The binder, a nanobody, covers a surface of a bacterial peptidyl-prolyl cis-trans isomerase made up of an aromatic patch, a glycine-rich loop and short helices bearing acidic side chains. All structures and binding effects described here are computed, not measured.

Target: MPREVADDDYIQLSDGLKYYDFEIGTGDPVKNGDLVTVHYHGWLTDNTLFDSSHLRNSPFSFQIGNGRVIEGWELGILGMRSGGQRQLAIPPDLAYGNRGQGRIPPNATPIFEVTLLSID

Starting binder: QVQLVESGGGVVQAGGSLRLSCAASGSTSGIHFMAWYRQAPGNVRRLVAAIYRSSGRTNYEDSVRGRFTISRDNAENTVSLQMNSLKPEDTAIYYCNVKQRRGSPFDVEESWGQGTQVTVSS

Predicted structure:
């Protein structure tokens, strides 16, 4: 289940995305276009786990800004540093929308915890 | 499954303008990302401009920011690229790309157009 974060502790970005850093990493921050490698868990707001790279023991790599992940990840991972750990609360418009997808119901606000393993 | 039809390429003098267009048809549900990539001879294909279908948020390669404008028409499933102040360095094959979401954050299907040549002469 996701770590508890009080709503007042979140930092809110202009598109309704909220985040909280459990750990600030080191080195240069993630920028648009960077190739990043992460581990993550994803939950619904009822604490149902719907996805986890940890359970597959397989980190995930992707380039920021080319549509390989939901928009909320691209926005929410910007500025993280290697070794950082961040919780993202992602509104539906930046996640899976009003249709949902698979196990994700319509209008869901998924909660992700993301550990940035490396940049490049 | 998704067919992409590109138009608008051609030969233009430096400083000139072109407008590229790409219409998506077929199984278009789940499109979340529409983009233009380009590939110059001897180089890799790289992102030029992208637009998220729902939010309308855009992303541009630094070298084209301020000169190129990406736009979309969601009703027509069309993405366009207005290219102004063209330079010889913009000469490339331009490819339309769409990404359709299918599951977990990294489950996407992508489709590519055949490419359209843009040649900017000095």
């Amino acid at each position: 289940m996701p770590r508890e974060v009080a709503d007042d502790d979140y930092i809110q970005l202009s598109d309704g995305l909220k985040y909280y850093d459990f750990e600030i990493g080191t080195g240069d921050p993630v920028k648009n276009g960077d190739l990043v490698t992460v581990h993550y868990h994803g939950w619904l707001t009822d604490n149902t786990l719907f996805d986890s790279s940890h359970l597959r023991n397989s980190p995930f790599s992707f380039q920021i800004g080319n549509g390989r992940v939901i928009e909320g990840w691209e926005l929410g991972i910007l500025g993280m540093r290697s070794g950082g750990q961040r919780q993202l609360a992602i509104p539906p418009d930046l996640a899976y929308g009003n249709r949902g997808q698979g196990r994700i119901p319509p209008n869901a606000t998924p909660i992700f915890e993301v550990t940035l393993l490396s940049i490049d | 499954q998704v067919q992409l039809v590109e138009s608008g390429g051609g030969v233009v003098q430096a400083g000139g303008s072109l407008r590229l267009s790409c219409a998506a048809s077929g199984s278009t549900s789940g499109i979340h990302f529409m983009a233009w990539y380009r590939q110059a001879p001897g180089n890799v294909r790289r992102l030029v401009a992208a637009i998220y279908r729902s939010s309308g948020r855009t992303n541009y390669e630094d070298s084209v920011r301020g000169r190129f404008t990406i736009s979309r028409d969601n009703a027509e499933n069309t993405v366009s690229l207005q290219m102004n102040s063209l330079k010889p360095e913009d000469t490339a094959i331009y490819y339309c790309n769409v990404k359709q979401r299918r599951g977990s954050p990294f489950d996407v299907e992508e489709s590519w157009g055949q490419g359209t040549q843009v040649t900017v002469s000095s």

Residues are numbered sequentially along each chain, without an antibody numbering scheme. Changes are always in the binder, and each variant is built on and compared with the running best, initially the starting design.

## Variant 1

Problem: What happens with F33T in CDR1, R57P in CDR2 and G103M in CDR3?

Solution: The variant ranks far lower, with no reliable pose. Binder F33 had rested on the target's G65–G67 loop, binder R57 formed a salt bridge with target E71, and binder G103 only grazed the surface. Lost packing, a backbone constrained by proline or added bulk could each be responsible.

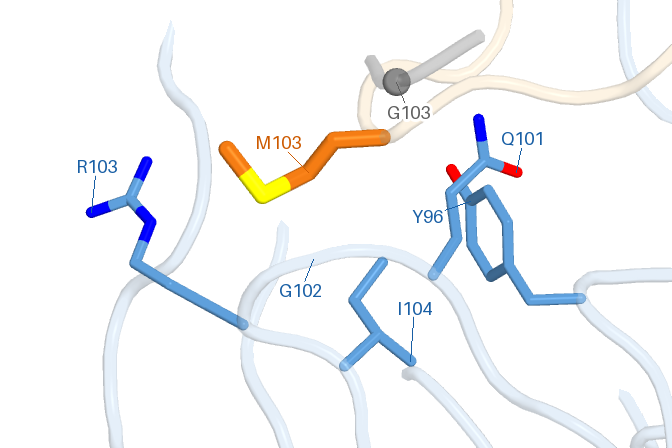
G103M near target Y96, Q101 and R103, with the old side chain gray, the new one orange and target residues blue. Each close-up shows one of several predicted models, with close polar atoms joined by dashes; the text counts only contacts that most of the models share.

## Variant 2

Problem: How do R101L and G103Q, both in CDR3, fare?

Solution: The pair is predicted to be tolerated, with no real gain, and is not kept. Binder L101 still packs on target I70 and Y96 but loses arginine's hydrogen bond to the target's V69 backbone. Binder Q103 adds bonds to the backbone of target F50 and R103, perhaps compensating.

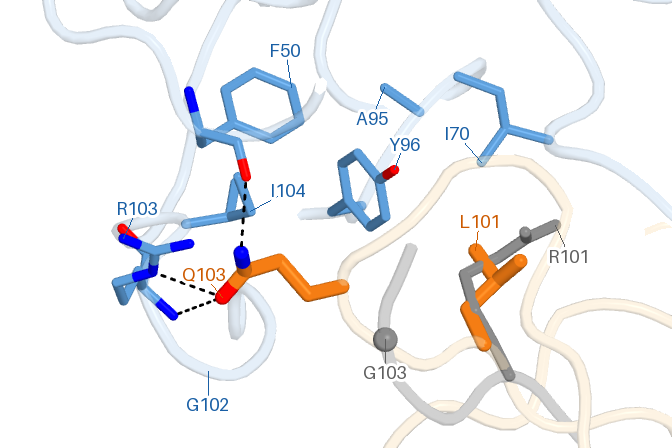
R101L and G103Q among target F50, I70, Y96 and R103.

## Variant 3

Problem: What do R102K and F106H do in CDR3?

Solution: The ranking is about level, so the running best stands. Binder position 102 stays positive and only brushes target Q101. Binder H106, like phenylalanine, packs on target Y40 and F60; it gives up target R56 but hydrogen-bonds to Y40, apparently an even trade.

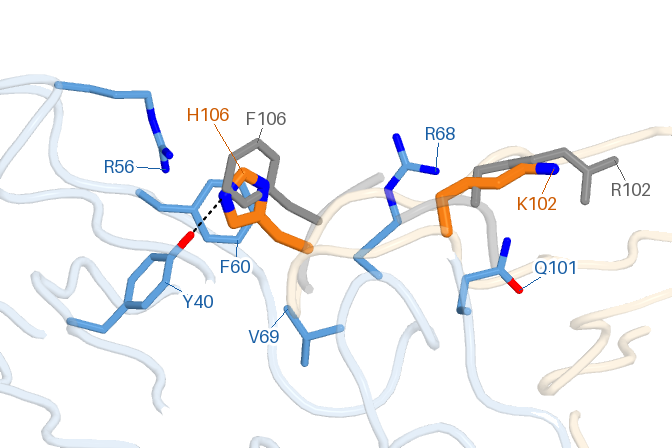
F106H and R102K with target Y40, R56, F60 and Q101.

## Variant 4

Problem: What follows from Y52N and R57I in CDR2?

Solution: This variant is far inferior by the score and cannot be placed with confidence. Binder Y52 had packed on target E71 and hydrogen-bonded to E74, while binder R57 lay against target E71 and L75. Losing both the ring and the charge may leave this helix poorly held.

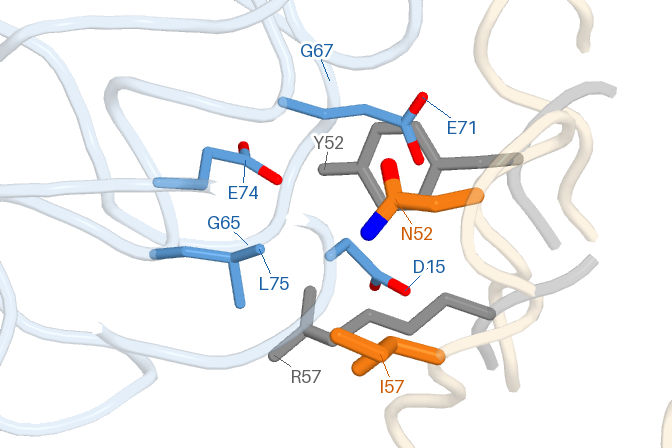
Y52N and R57I beside target E71, E74 and L75.

## Variant 5

Problem: How does the binder respond to S29N and F33K in CDR1 with Y52V in CDR2?

Solution: The set is predicted to be severely damaging, and no dependable pose emerges. Binder S29 scarcely reached target R99. The likelier cause is losing the binder's rings at 33 and 52, which covered the target's G65–G67 loop and E71 respectively.

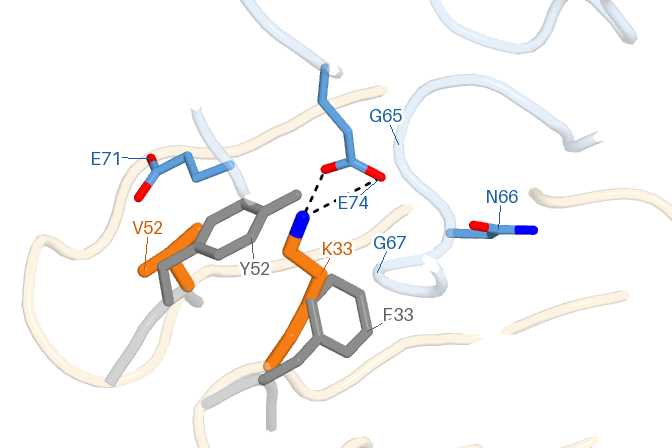
F33K and Y52V with target G65–G67, E71 and E74.

## Variant 6

Problem: What does F33L do alone?

Solution: It ranks far lower. Where phenylalanine packed along target G65–G67, leucine only skims N66 and G67, and new packing of binder R101 on target V69 does not make up for it. Glycines leave their backbone exposed, and a flat ring probably covers it better than a branched chain.

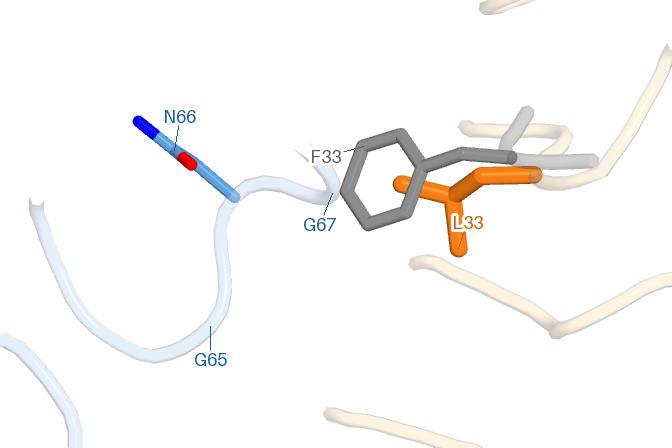
F33L against target G65, N66 and G67.

## Variant 7

Problem: What if F33L is combined with S54G in CDR2?

Solution: The result is again far inferior by the score. Binder L33 hardly meets the loop, and binder G54, like serine, only grazes target D93. Hydrogen bonds also disappear from binder N59 to target N32 and G65, and from binder K99 to target N66. F33L alone suffices for a large drop, so the effect of S54G is unclear.

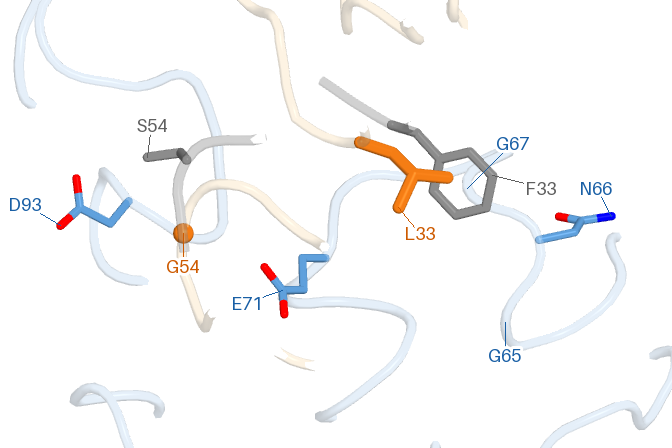
F33L and S54G with target G65–G67, E71 and D93.

## Variant 8

Problem: How do K99R and R102G in CDR3 compare with the running best?

Solution: They rank lower. Binder R99 retains lysine's hydrogen bond to the target's N66 backbone, but stops packing on N66 and brings its positive charge near target R68. Binder R101 also loses target I70. Repulsion is plausible, though glycine at binder 102, still marginal to the interface, might loosen the loop.

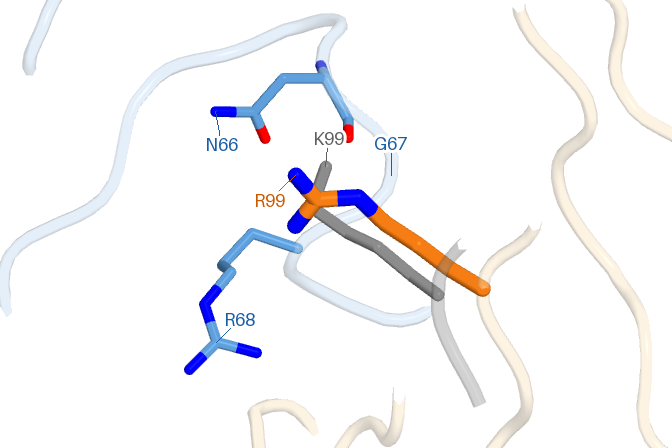
K99R near target N66, G67 and R68.

## Variant 9

Problem: What is the effect of S55N in CDR2?

Solution: The change is predicted to be damaging. Asparagine keeps serine's hydrogen bond to target E71 and adds one to target D15. Binder Y37 gains a bond to target N66, while binder H32 stops packing on target G67. These contacts do not readily explain the decline.

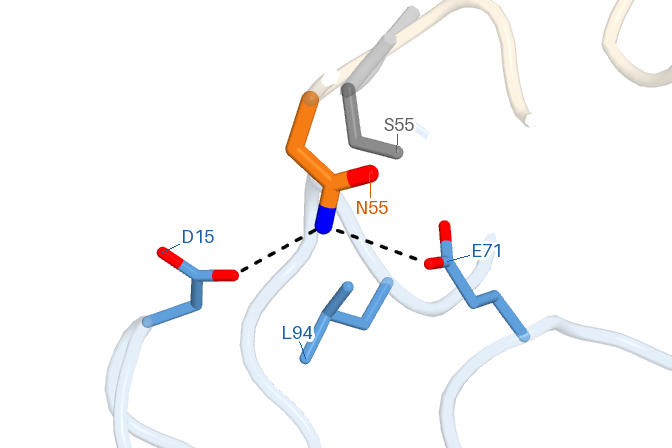
S55N with target D15, E71 and L94.

## Variant 10

Problem: What happens when Y52F in CDR2 joins F106H in CDR3?

Solution: The pair ranks about the same and is not carried forward. Binder F52 loses the hydroxyl's bond to target E74 but packs on target G65, G67, E71 and E74. Binder H106 again bonds to target Y40. The backbone of binder S54 and S55 gains bonds to target E71, while binder R57 loses its salt bridge there, so gains and losses may cancel.

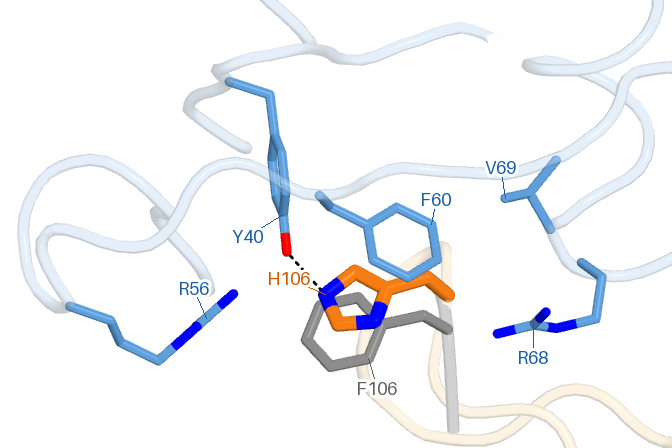
F106H among target Y40, R56, F60, R68 and V69.

## Variant 11

Problem: What does S104G do in CDR3?

Solution: It ranks higher and becomes the running best. Serine had only light contact with target D51 and Y96, whereas glycine makes a backbone hydrogen bond to target Q101. Binder P105 now packs on target D51 and bonds to Y96, although binder R101 loses target I70. Glycine's flexibility probably lets the loop settle more closely.

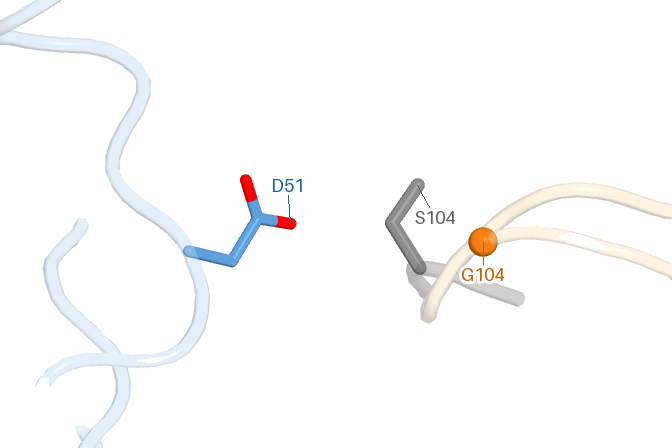
S104G beside target D51.

## Variant 12

Problem: How do Y52K in CDR2 and F106I and E110Q in CDR3 fare?

Solution: Together they are predicted to be highly damaging, leaving the pose uncertain. Binder F106 had been packing on target Y40, F60, V69, W73 and F112, while binder E110 had no consistent partner. Lysine might seem suited to target E71 and E74, but this is another steep drop without a ring at binder 52, though that change is not isolated.

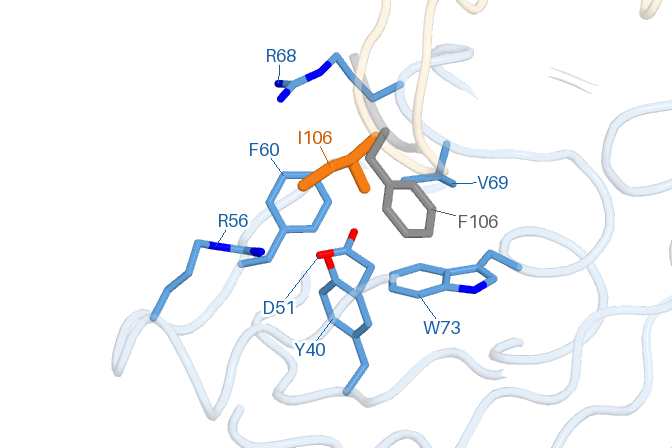
F106I with target Y40, F60, V69 and W73.

## Variant 13

Problem: What comes of F33P in CDR1 with K99S and G104F in CDR3?

Solution: The variant ranks far lower and lacks a trustworthy pose. It removes the binder's ring on target G65–G67 and its lysine bonded to target N66, and puts bulk where glycine's backbone met target Q101. Any of these could disrupt the fit.

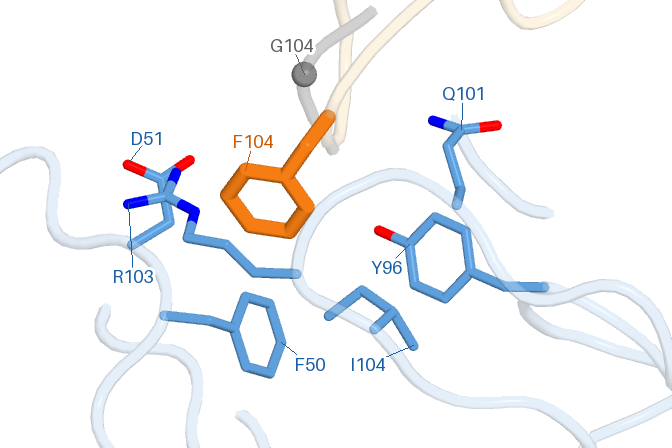
G104F near target F50, D51, Y96 and Q101.

## Variant 14

Problem: What is the result of Y52F and R57L in CDR2 with F106V in CDR3?

Solution: The combination is superior by the score and becomes the running best. Binder F52 spreads over target G65, G67, E71 and E74, and the binder's backbone at 54 and 55 again bonds to E71. Binder L57 keeps target L75 while giving up salt bridges to E71 and E74. Binder V106 retains target Y40, F60, V69 and W73 but not F112. Nonpolar packing seems able to replace the charged contacts, though no single change can be credited.

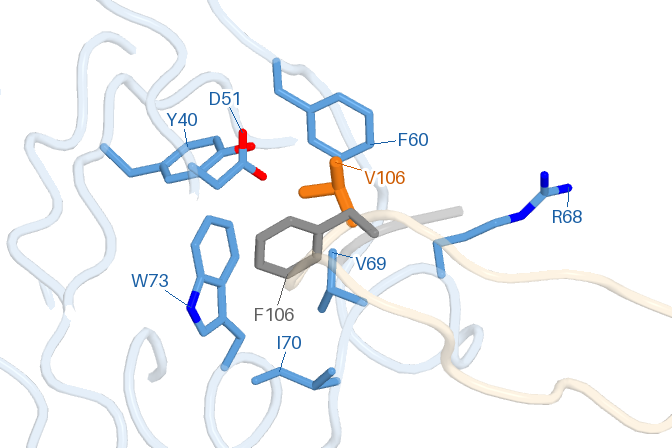
F106V among target Y40, F60, V69 and W73.

## Variant 15

Problem: What do S54V in CDR2 and G103A in CDR3 do?

Solution: They are predicted to be advantageous and are kept. Binder V54 loses serine's bond to the target's D93 backbone but packs on target D15, E71, D93 and L94, preserving its own backbone bond to E71. Binder A103 packs on target Q101, which glycine only brushed. Either small nonpolar addition may be filling spare room.

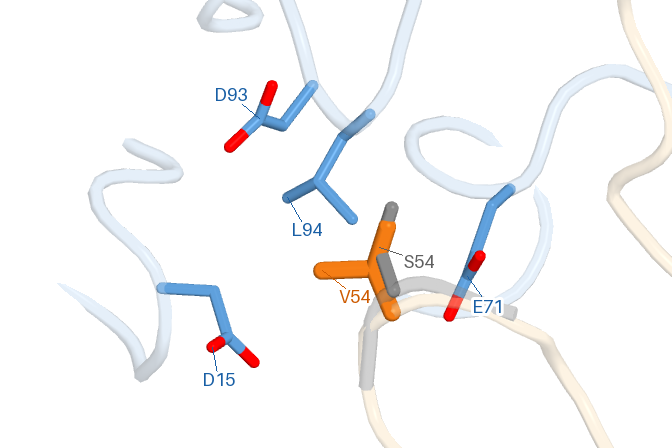
S54V with target D15, E71, D93 and L94.

## What the target favors

The best design overall carries Y52F, S54V, R57L, G103A, S104G and F106V. It ranks far higher than the start, and its interface is predicted with confidence.

Final binder: QVQLVESGGGVVQAGGSLRLSCAASGSTSGIHFMAWYRQAPGNVRRLVAAIFRVSGLTNYEDSVRGRFTISRDNAENTVSLQMNSLKPEDTAIYYCNVKQRRAGPVDVEESWGQGTQVTVSS

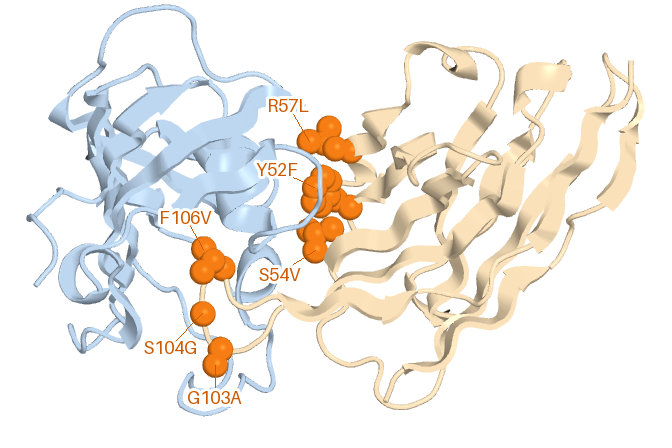
The final complex, with the target pale blue, the binder pale orange and side chains that differ from the start as orange spheres.

The predictions favor aromatic rings at binder 33 and 52, over the target's G65–G67 loop and neighboring helix. The evidence is direct at 33 and comes from combined changes at 52. Around target E71, L75 and L94, they favor valine at binder 54, serine at 55 and leucine at 57, with hydrogen bonds to E71 and no need for a salt bridge.

In CDR3, they favor a compact tip: alanine at 103, glycine at 104, and the unchanged P105 with V106 against the target's aromatic patch around Y40 and W73. Binder H32, N59, K99 and R101 supply hydrogen bonds to the target's backbone.

The predictions argue against leucine at binder 33 and asparagine at 55. More tentatively, they discourage losing the ring at 52 or placing arginine at 99, close to target R68.